Researcher: Which surface of the target does this nanobody cover?

Modeller: It covers a mostly helical face and an adjoining loop of actin-related protein 2/3 complex subunit 5, from Silurus. All structures and binding effects here are computed, not measured.

Researcher: The target sequence is: MTAFHVALKNPPIDSKNPAVKERAQALVLRVLTSFKSSDIEPAVKSLDKNGVDLLMKYIYRGFEKPSDNSSAILLQWHEKAFAVGGLGSIIRVLTARKSV

The starting nanobody, our first working design, is: QVQLVESGGGLVQAGGSLRLSCAASGSFSSISKEGWYRQAPGKERELVAAILSTGVILYADSVKGRFTISRDNAKNTVYLQMNSLKPEDTAVYYCNFVPRFRRGGESYLEDYWGKGTPVTVSS

Folding the sequences together gives this model.
């Protein structure tokens, strides 16, 4: 739980350095992978609206740059995040001017 | 276990069209995500198009307006219609399939990847 909120702090939205963005993405994915399936929903529900939108940004970035099993992990989180943030959270991520 | 069979690739001239197919077979309860990725020589694998179980459809910016993803639920097959092809679209195209399995009231997801189908767009 604490690592989850720490990983979502200070997203590299304004960074121009691809390595910084990639390191942040890798950290977030590692944290998301560490959760048991039963712990995902409580973790998502601990976020405010901005936190859910940030989580969605990382999820969609993860879909764009795949690894062997990364979509399966991300989809578990996507389902819980969508349940909380609704279609609006997806639209805001997909239309955002700034990315993680 | 799930097996993926891609077809429809090949050599085509710029401005031409191709239609890729990916049929999934195996024992699974539903599909959470399906779509297409591509990898050009010397580059990382990148998303081309995907359909999520929520109904969300994703496209890479470079293919919007030219490529259309669709599926046939009865055949567990996903299609990529590629129009107005450019030499930059030359890559190996991989289908990605994320089925849901259910076992004893629990469910889990797993990524599956096709072997890849080459697409070459000549100038």
């Amino acid at each position: 739980m604490t690592a989850f909120h720490v990983a979502l702090k200070n997203p590299p939205i304004d960074s121009k350095n691809p390595a910084v963005k990639e390191r942040a993405q890798a950290l977030v994915l590692r944290v998301l992978t560490s959760f048991k399936s039963s712990d995902i929903e409580p973790a998502v529900k601990s976020l405010d609206k901005n936190g859910v939108d940030l989580l969605m940004k990382y999820i969609y970035r993860g879909f764009e740059k795949p690894s062997d099993n990364s979509s399966a992990i991300l989809l578990q989180w996507h389902e819980k995040a969508f349940a909380v943030g609704g279609l609006g959270s997806i639209i805001r991520v997909l239309t955002a001017r700034k990315s993680v | 276990q799930v097996q993926l069979v891609e077809s429809g690739g090949g050599l085509v001239q710029a401005g031409g069209s191709l239609r890729l197919s990916c049929a999934a077979s195996g024992s699974f309860s539903s599909i959470s995500k399906e779509g297409w990725y591509r990898q050009a020589p010397g580059k990382e694998r990148e998303l081309v198009a995907a359909i999520l179980s929520t109904g969300v459809i994703l496209y890479a910016d470079s293919v919007k307006g030219r490529f259309t993803i669709s599926r046939d639920n009865a055949k567990n097959t996903v299609y990529l219609q590629m129009n107005s092809l450019k030499p930059e679209d030359t890559a190996v195209y991989y289908c990605n399939f994320v089925p849901r399995f259910r076992r004893g009231g629990e469910s889990y997801l797993e990524d599956y990847w096709g072997k890849g189908t080459p697409v070459t767009v000549s100038s």

Numbering sequentially along each chain, what touches what?

Modeller: The binder's CDR2 lies against target Tyr60, His78, Phe82 and Ile90. Its CDR1 meets Phe63, Ser71 and Leu75, its CDR3 reaches from Asp68 to Glu79, and its framework holds the stretch around Pro66.

Researcher: Edits are all on the binder. What about tyrosine in place of Val56, in CDR2?

Modeller: Predicted affinity is lower. Valine rests against target Ile90, whereas tyrosine meets Leu94, suggesting that the ring cannot settle into the same space.

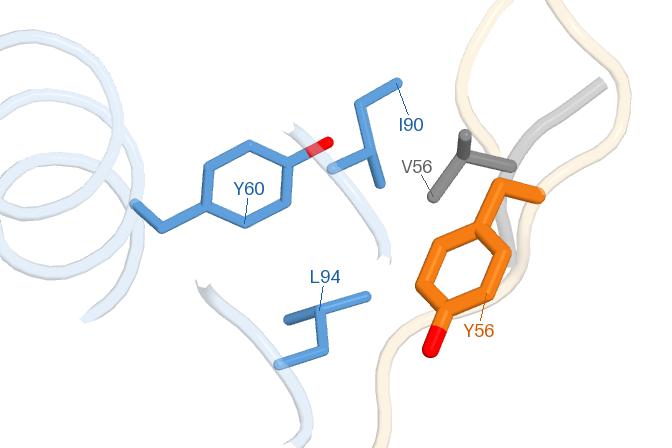
Tyrosine (new, orange) in place of Val56 (old, gray), with target Tyr60, Ile90 and Leu94 in blue. In every panel, a dashed line is a polar contact in that particular model; the description keeps to bonds found in a majority of the models.

Researcher: And tyrosine in place of Lys33, in CDR1?

Modeller: It comes out behind in the prediction. Both side chains touch target Phe63 and Leu75, but only lysine hydrogen-bonds to Ser71. Binder Asn96 takes over that bond, apparently without compensating, and Arg45 loses target Pro66.

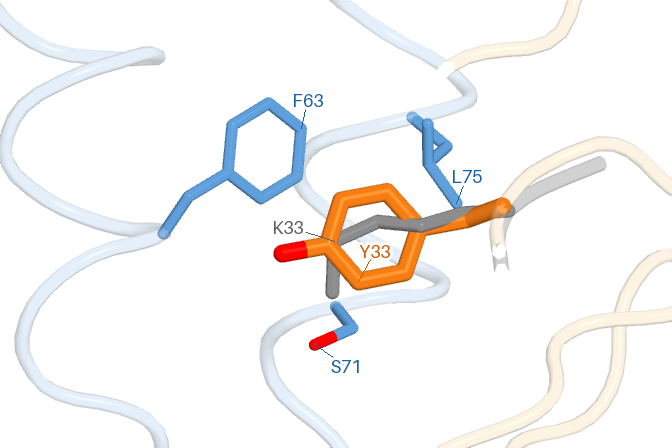
Tyrosine in place of Lys33, with target Phe63, Ser71 and Leu75.

Researcher: In CDR3, tyrosine in place of Arg100 and isoleucine in place of Leu109?

Modeller: Predicted affinity is much lower. Arginine's salt bridge to target Glu79 disappears, and tyrosine finds no lasting partner. Isoleucine keeps target Ala72 but loses Leu75. Either edit could contribute.

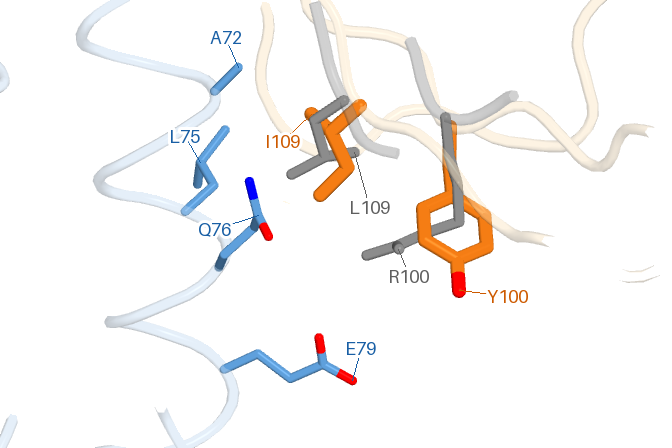
Tyrosine in place of Arg100 and isoleucine in place of Leu109, with target Ala72, Leu75 and Glu79.

Researcher: Isoleucine in place of Leu58, in CDR2, with glutamate in place of Leu109?

Modeller: The pair is predicted to be very harmful, and the binder cannot be placed reliably. The leucines cover target Tyr60, Ala72 and Leu75. A charge may suit that nonpolar surface poorly, but the edits cannot be separated.

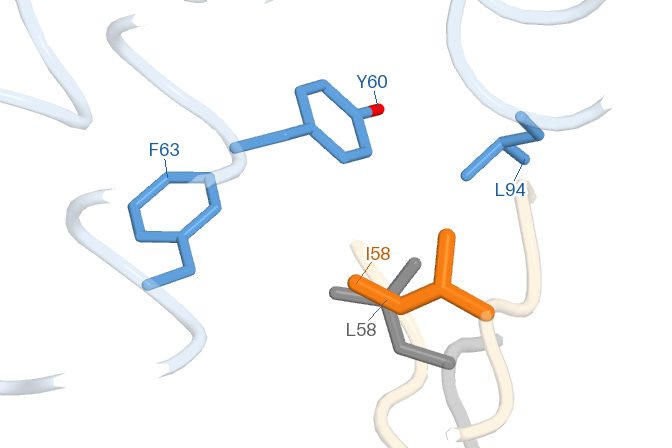
Isoleucine in place of Leu58, with target Tyr60, Phe63 and Leu94.

Researcher: What about asparagine in place of Lys33 and proline in place of Leu58?

Modeller: This design falls far behind in the prediction, with no trustworthy bound arrangement. Asparagine may be too short to span target Phe63, Ser71 and Leu75, and proline may distort the strand facing Tyr60.

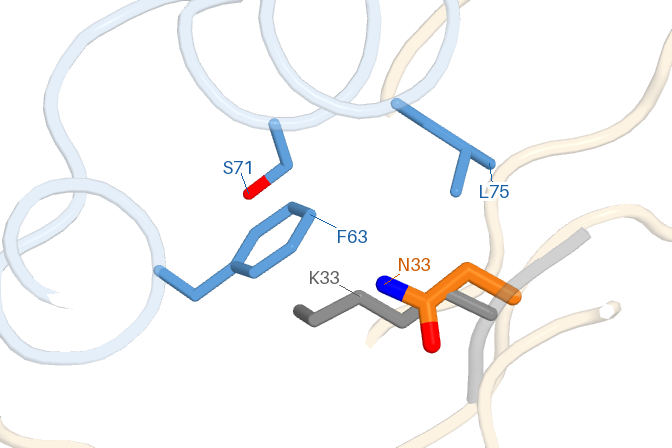
Asparagine in place of Lys33, with target Phe63, Ser71 and Leu75.

Researcher: Glycine in place of Leu109 and leucine in place of Asp111, both in CDR3?

Modeller: They are predicted to diminish binding sharply, leaving the binder's position uncertain. Glycine has no side chain to cover target Ala72 and Leu75, and leucine cannot reproduce aspartate's hydrogen bonds to the backbone of Ser71 and Ala72. Both losses plausibly matter.

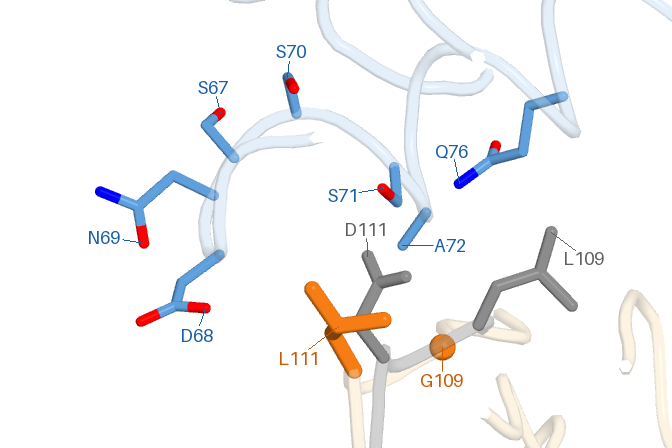
Glycine in place of Leu109 and leucine in place of Asp111, with target Asn69, Ser71 and Ala72.

Researcher: Glycine in place of Ser32, in CDR1, and isoleucine in place of Thr54, in CDR2?

Modeller: This comes out ahead in the prediction and becomes the working design. Isoleucine keeps threonine's contact with target Phe82 and adds His78, so a nonpolar side chain may suit those rings. Serine grazes target Leu75 and Glu79, glycine only Leu75. Neither edit earns the credit alone. Binder Glu44 also comes near the like-charged target Glu22.

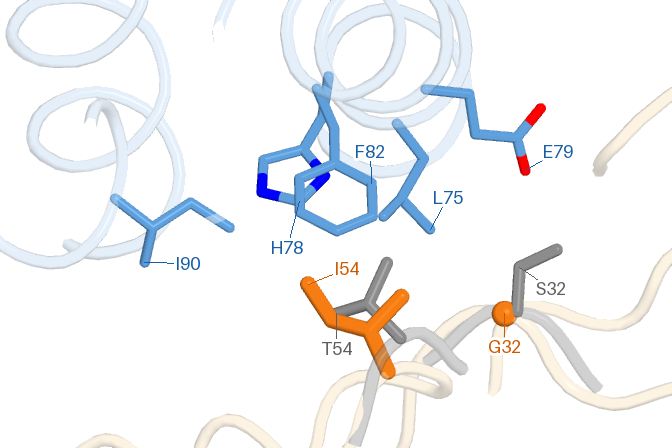
Glycine in place of Ser32 and isoleucine in place of Thr54, with target Leu75, His78 and Phe82.

Researcher: On that design, proline in place of Leu109?

Modeller: It is predicted to be harmful. Leucine's packing against target Ala72 and Leu75 gives way to glancing contacts, and binder Lys33 and Trp113 lose hydrogen bonds. Binder Tyr108 newly reaches target Phe35 and Ile73, suggesting a shifted loop.

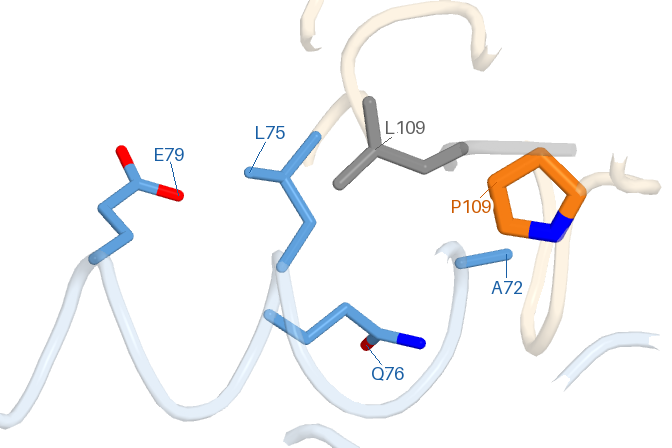
Proline in place of Leu109, with target Ala72, Leu75 and Gln76.

Researcher: Tyrosine in place of both Arg100 and Leu109?

Modeller: Predicted affinity is about the same, so neither is kept. The salt bridge to target Glu79 goes, while Tyr109 holds Ala72 and Leu75 and adds Gln76. Broader packing may offset the lost charge pair.

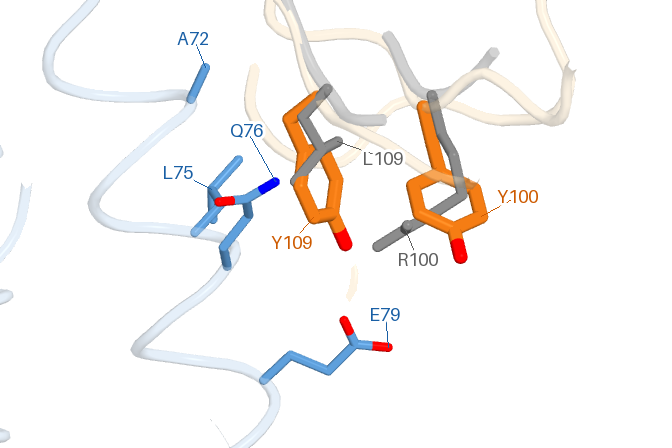
Tyrosine in place of Arg100 and Leu109, with target Ala72, Leu75, Gln76 and Glu79.

Researcher: Threonine in place of Leu58, with isoleucine in place of Leu109?

Modeller: That design comes out behind in the prediction. Position 58 trades target Tyr60 and Phe63 for Leu94, and binder Leu52 also leaves Tyr60. Here isoleucine keeps target Ala72 and Leu75 and adds Gln76, so lost aromatic contact is a plausible cause, though not an isolated one.

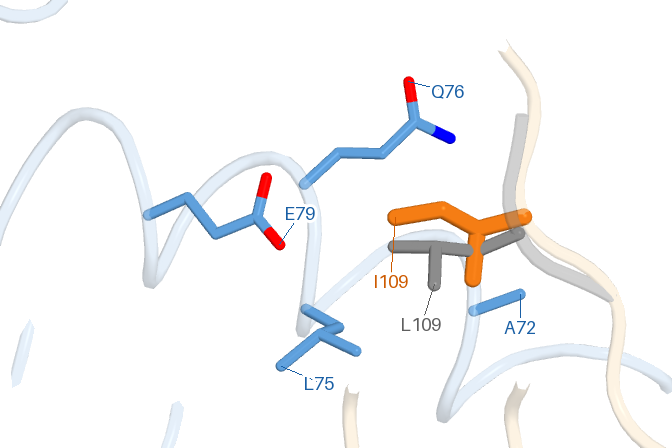
Isoleucine in place of Leu109, with target Ala72, Leu75 and Gln76.

Researcher: How about threonine in place of Leu52, in CDR2?

Modeller: It is predicted to diminish binding. Leucine bridges target Tyr60 and His78, whereas threonine holds nothing consistently, probably because it is shorter and more polar.

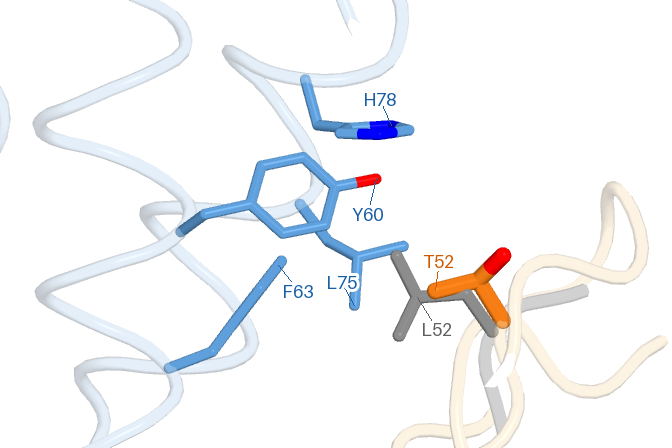
Threonine in place of Leu52, with target Tyr60, Phe63 and His78.

Researcher: Valine in place of Ile54?

Modeller: The edit is predicted to be harmless, with no real gain, so isoleucine stays. Both touch target His78 and Phe82, suggesting that isoleucine's extra carbon is dispensable.

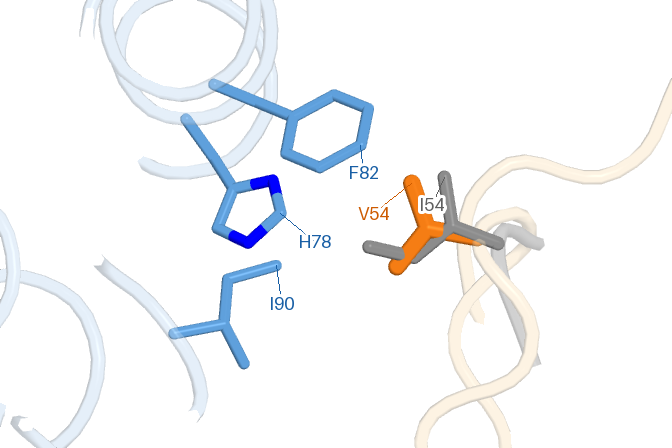
Valine in place of Ile54, with target His78, Phe82 and Ile90.

Researcher: Glutamate in place of Lys33, with lysine in place of Glu110 in CDR3?

Modeller: Predicted affinity is far lower. Glu33 keeps target Leu75 but loses Phe63 and the hydrogen bond to Ser71. Position 110 only brushes target Asn69 and Ala72 either way, which points toward position 33 without proving it.

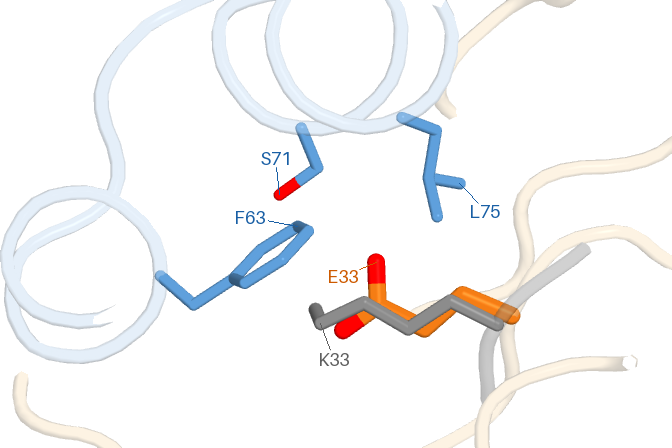
Glutamate in place of Lys33, with target Phe63, Ser71 and Leu75.

Researcher: Asparagine in place of Glu110 and valine in place of Asp111?

Modeller: Together they are predicted to be harmful. Asparagine loses glutamate's faint contacts. Valine sits against target Asn69, Ser71 and Ala72 without aspartate's hydrogen bonds, and binder Lys33 loses its bond to Ser71. Packing seems a poor substitute for that network.

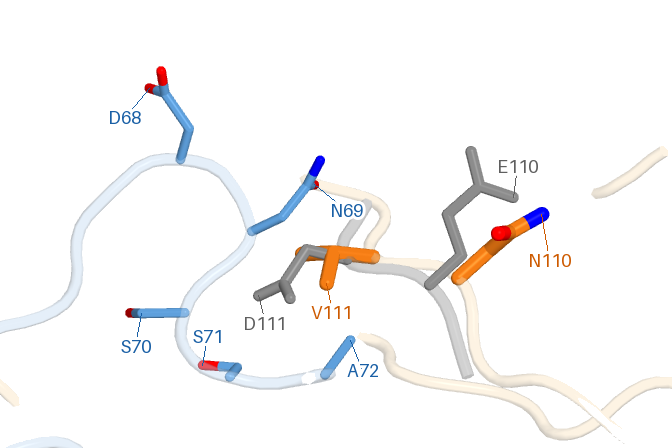
Asparagine in place of Glu110 and valine in place of Asp111, with target Asn69, Ser71 and Ala72.

Researcher: Methionine in place of Leu58?

Modeller: It comes out about level in the prediction, and leucine stays. Flexible, nonpolar methionine covers target Tyr60 and Phe63 as leucine does, which probably explains the tie.

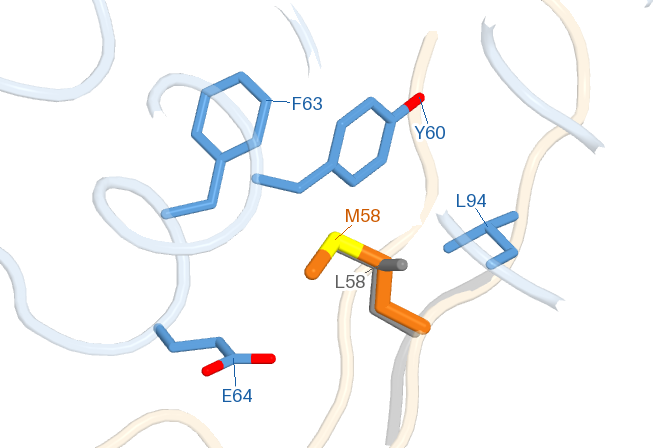
Methionine in place of Leu58, with target Tyr60 and Phe63.

Researcher: Arginine in place of Asn96, in CDR3?

Modeller: Predicted affinity is lower. Asparagine hardly reaches target Ser71, while arginine hydrogen-bonds to it and to the backbone of Ser67 and Asp68. However, binder Lys33 loses its bond to Ser71, Asp111 its backbone bond to Asn69, and Arg45 its contact with Pro66. The long side chain may displace better interactions.

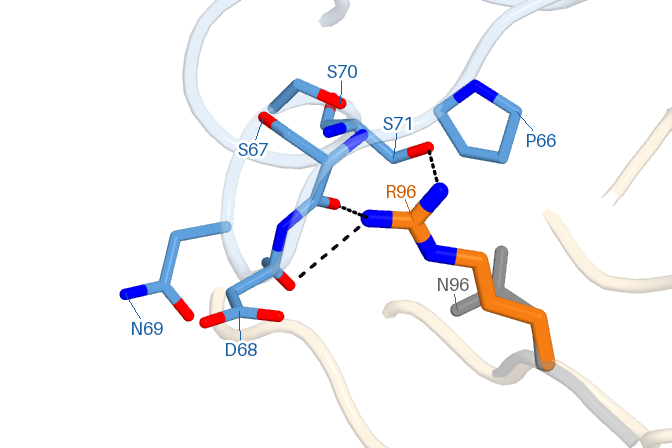
Arginine in place of Asn96, with target Ser67, Asp68 and Ser71.

Researcher: Phenylalanine in place of Leu109?

Modeller: It is predicted to boost binding and joins the working design. The ring retains target Ala72 and Leu75 and extends to Gln76 and Glu79, probably covering the helix more fully. Binder Glu44 also no longer sits near target Glu22.

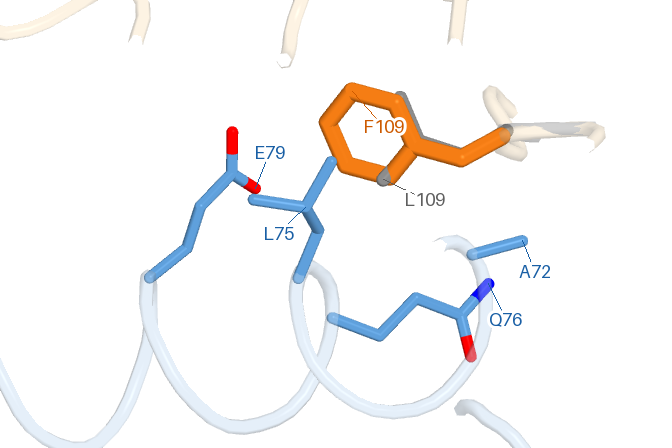
Phenylalanine in place of Leu109, with target Ala72, Leu75, Gln76 and Glu79.

Researcher: Tryptophan in place of Arg100?

Modeller: This comes out behind in the prediction. Tryptophan gives up the salt bridge to target Glu79 and forms no stable contact, suggesting that charge matters more than bulk here.

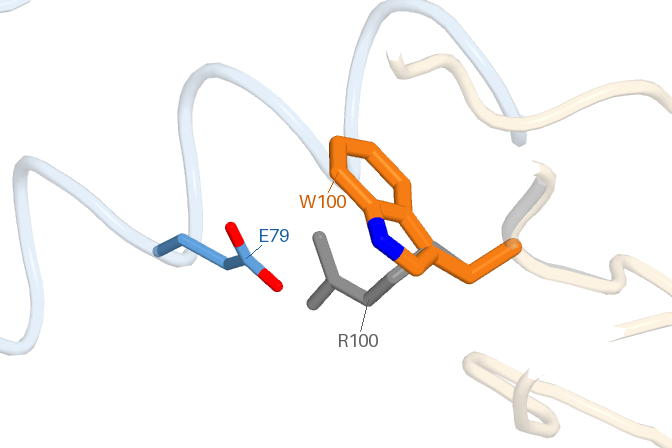
Tryptophan in place of Arg100, with target Glu79.

Researcher: Which design is best overall?

Modeller: The one with glycine in place of Ser32, isoleucine in place of Thr54 and phenylalanine in place of Leu109. Its predicted affinity is higher than the starting nanobody's, with moderate confidence in the modelled interface.

Its sequence is: QVQLVESGGGLVQAGGSLRLSCAASGSFSSIGKEGWYRQAPGKERELVAAILSIGVILYADSVKGRFTISRDNAKNTVYLQMNSLKPEDTAVYYCNFVPRFRRGGESYFEDYWGKGTPVTVSS

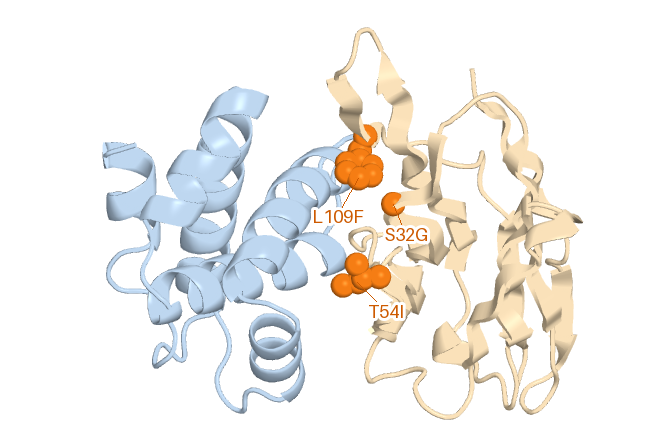
The final complex, with the target pale blue, the binder pale orange and the changed side chains as orange spheres.

Researcher: What does this target want from a binder?

Modeller: The predictions favor nonpolar side chains over the target's rings: leucine at binder position 52, leucine or methionine at 58, and isoleucine or valine at 54, seen alongside Gly32. At 109 they favor phenylalanine, lying along the target helix from Ala72 to Glu79.

They also favor keeping the binder's polar anchors: Lys33 for target Ser71, Arg100 for Glu79, and Asp111 for the backbone of Ser71 and Ala72. Binder Tyr37, Arg45, Leu47, Val98 and Trp113 contribute contacts too, though no edit tests them. They argue against shrinking the nonpolar contacts or making them polar, against proline at 109 or tyrosine at 33 or 56, and against adding hydrogen bonds at the expense of existing ones.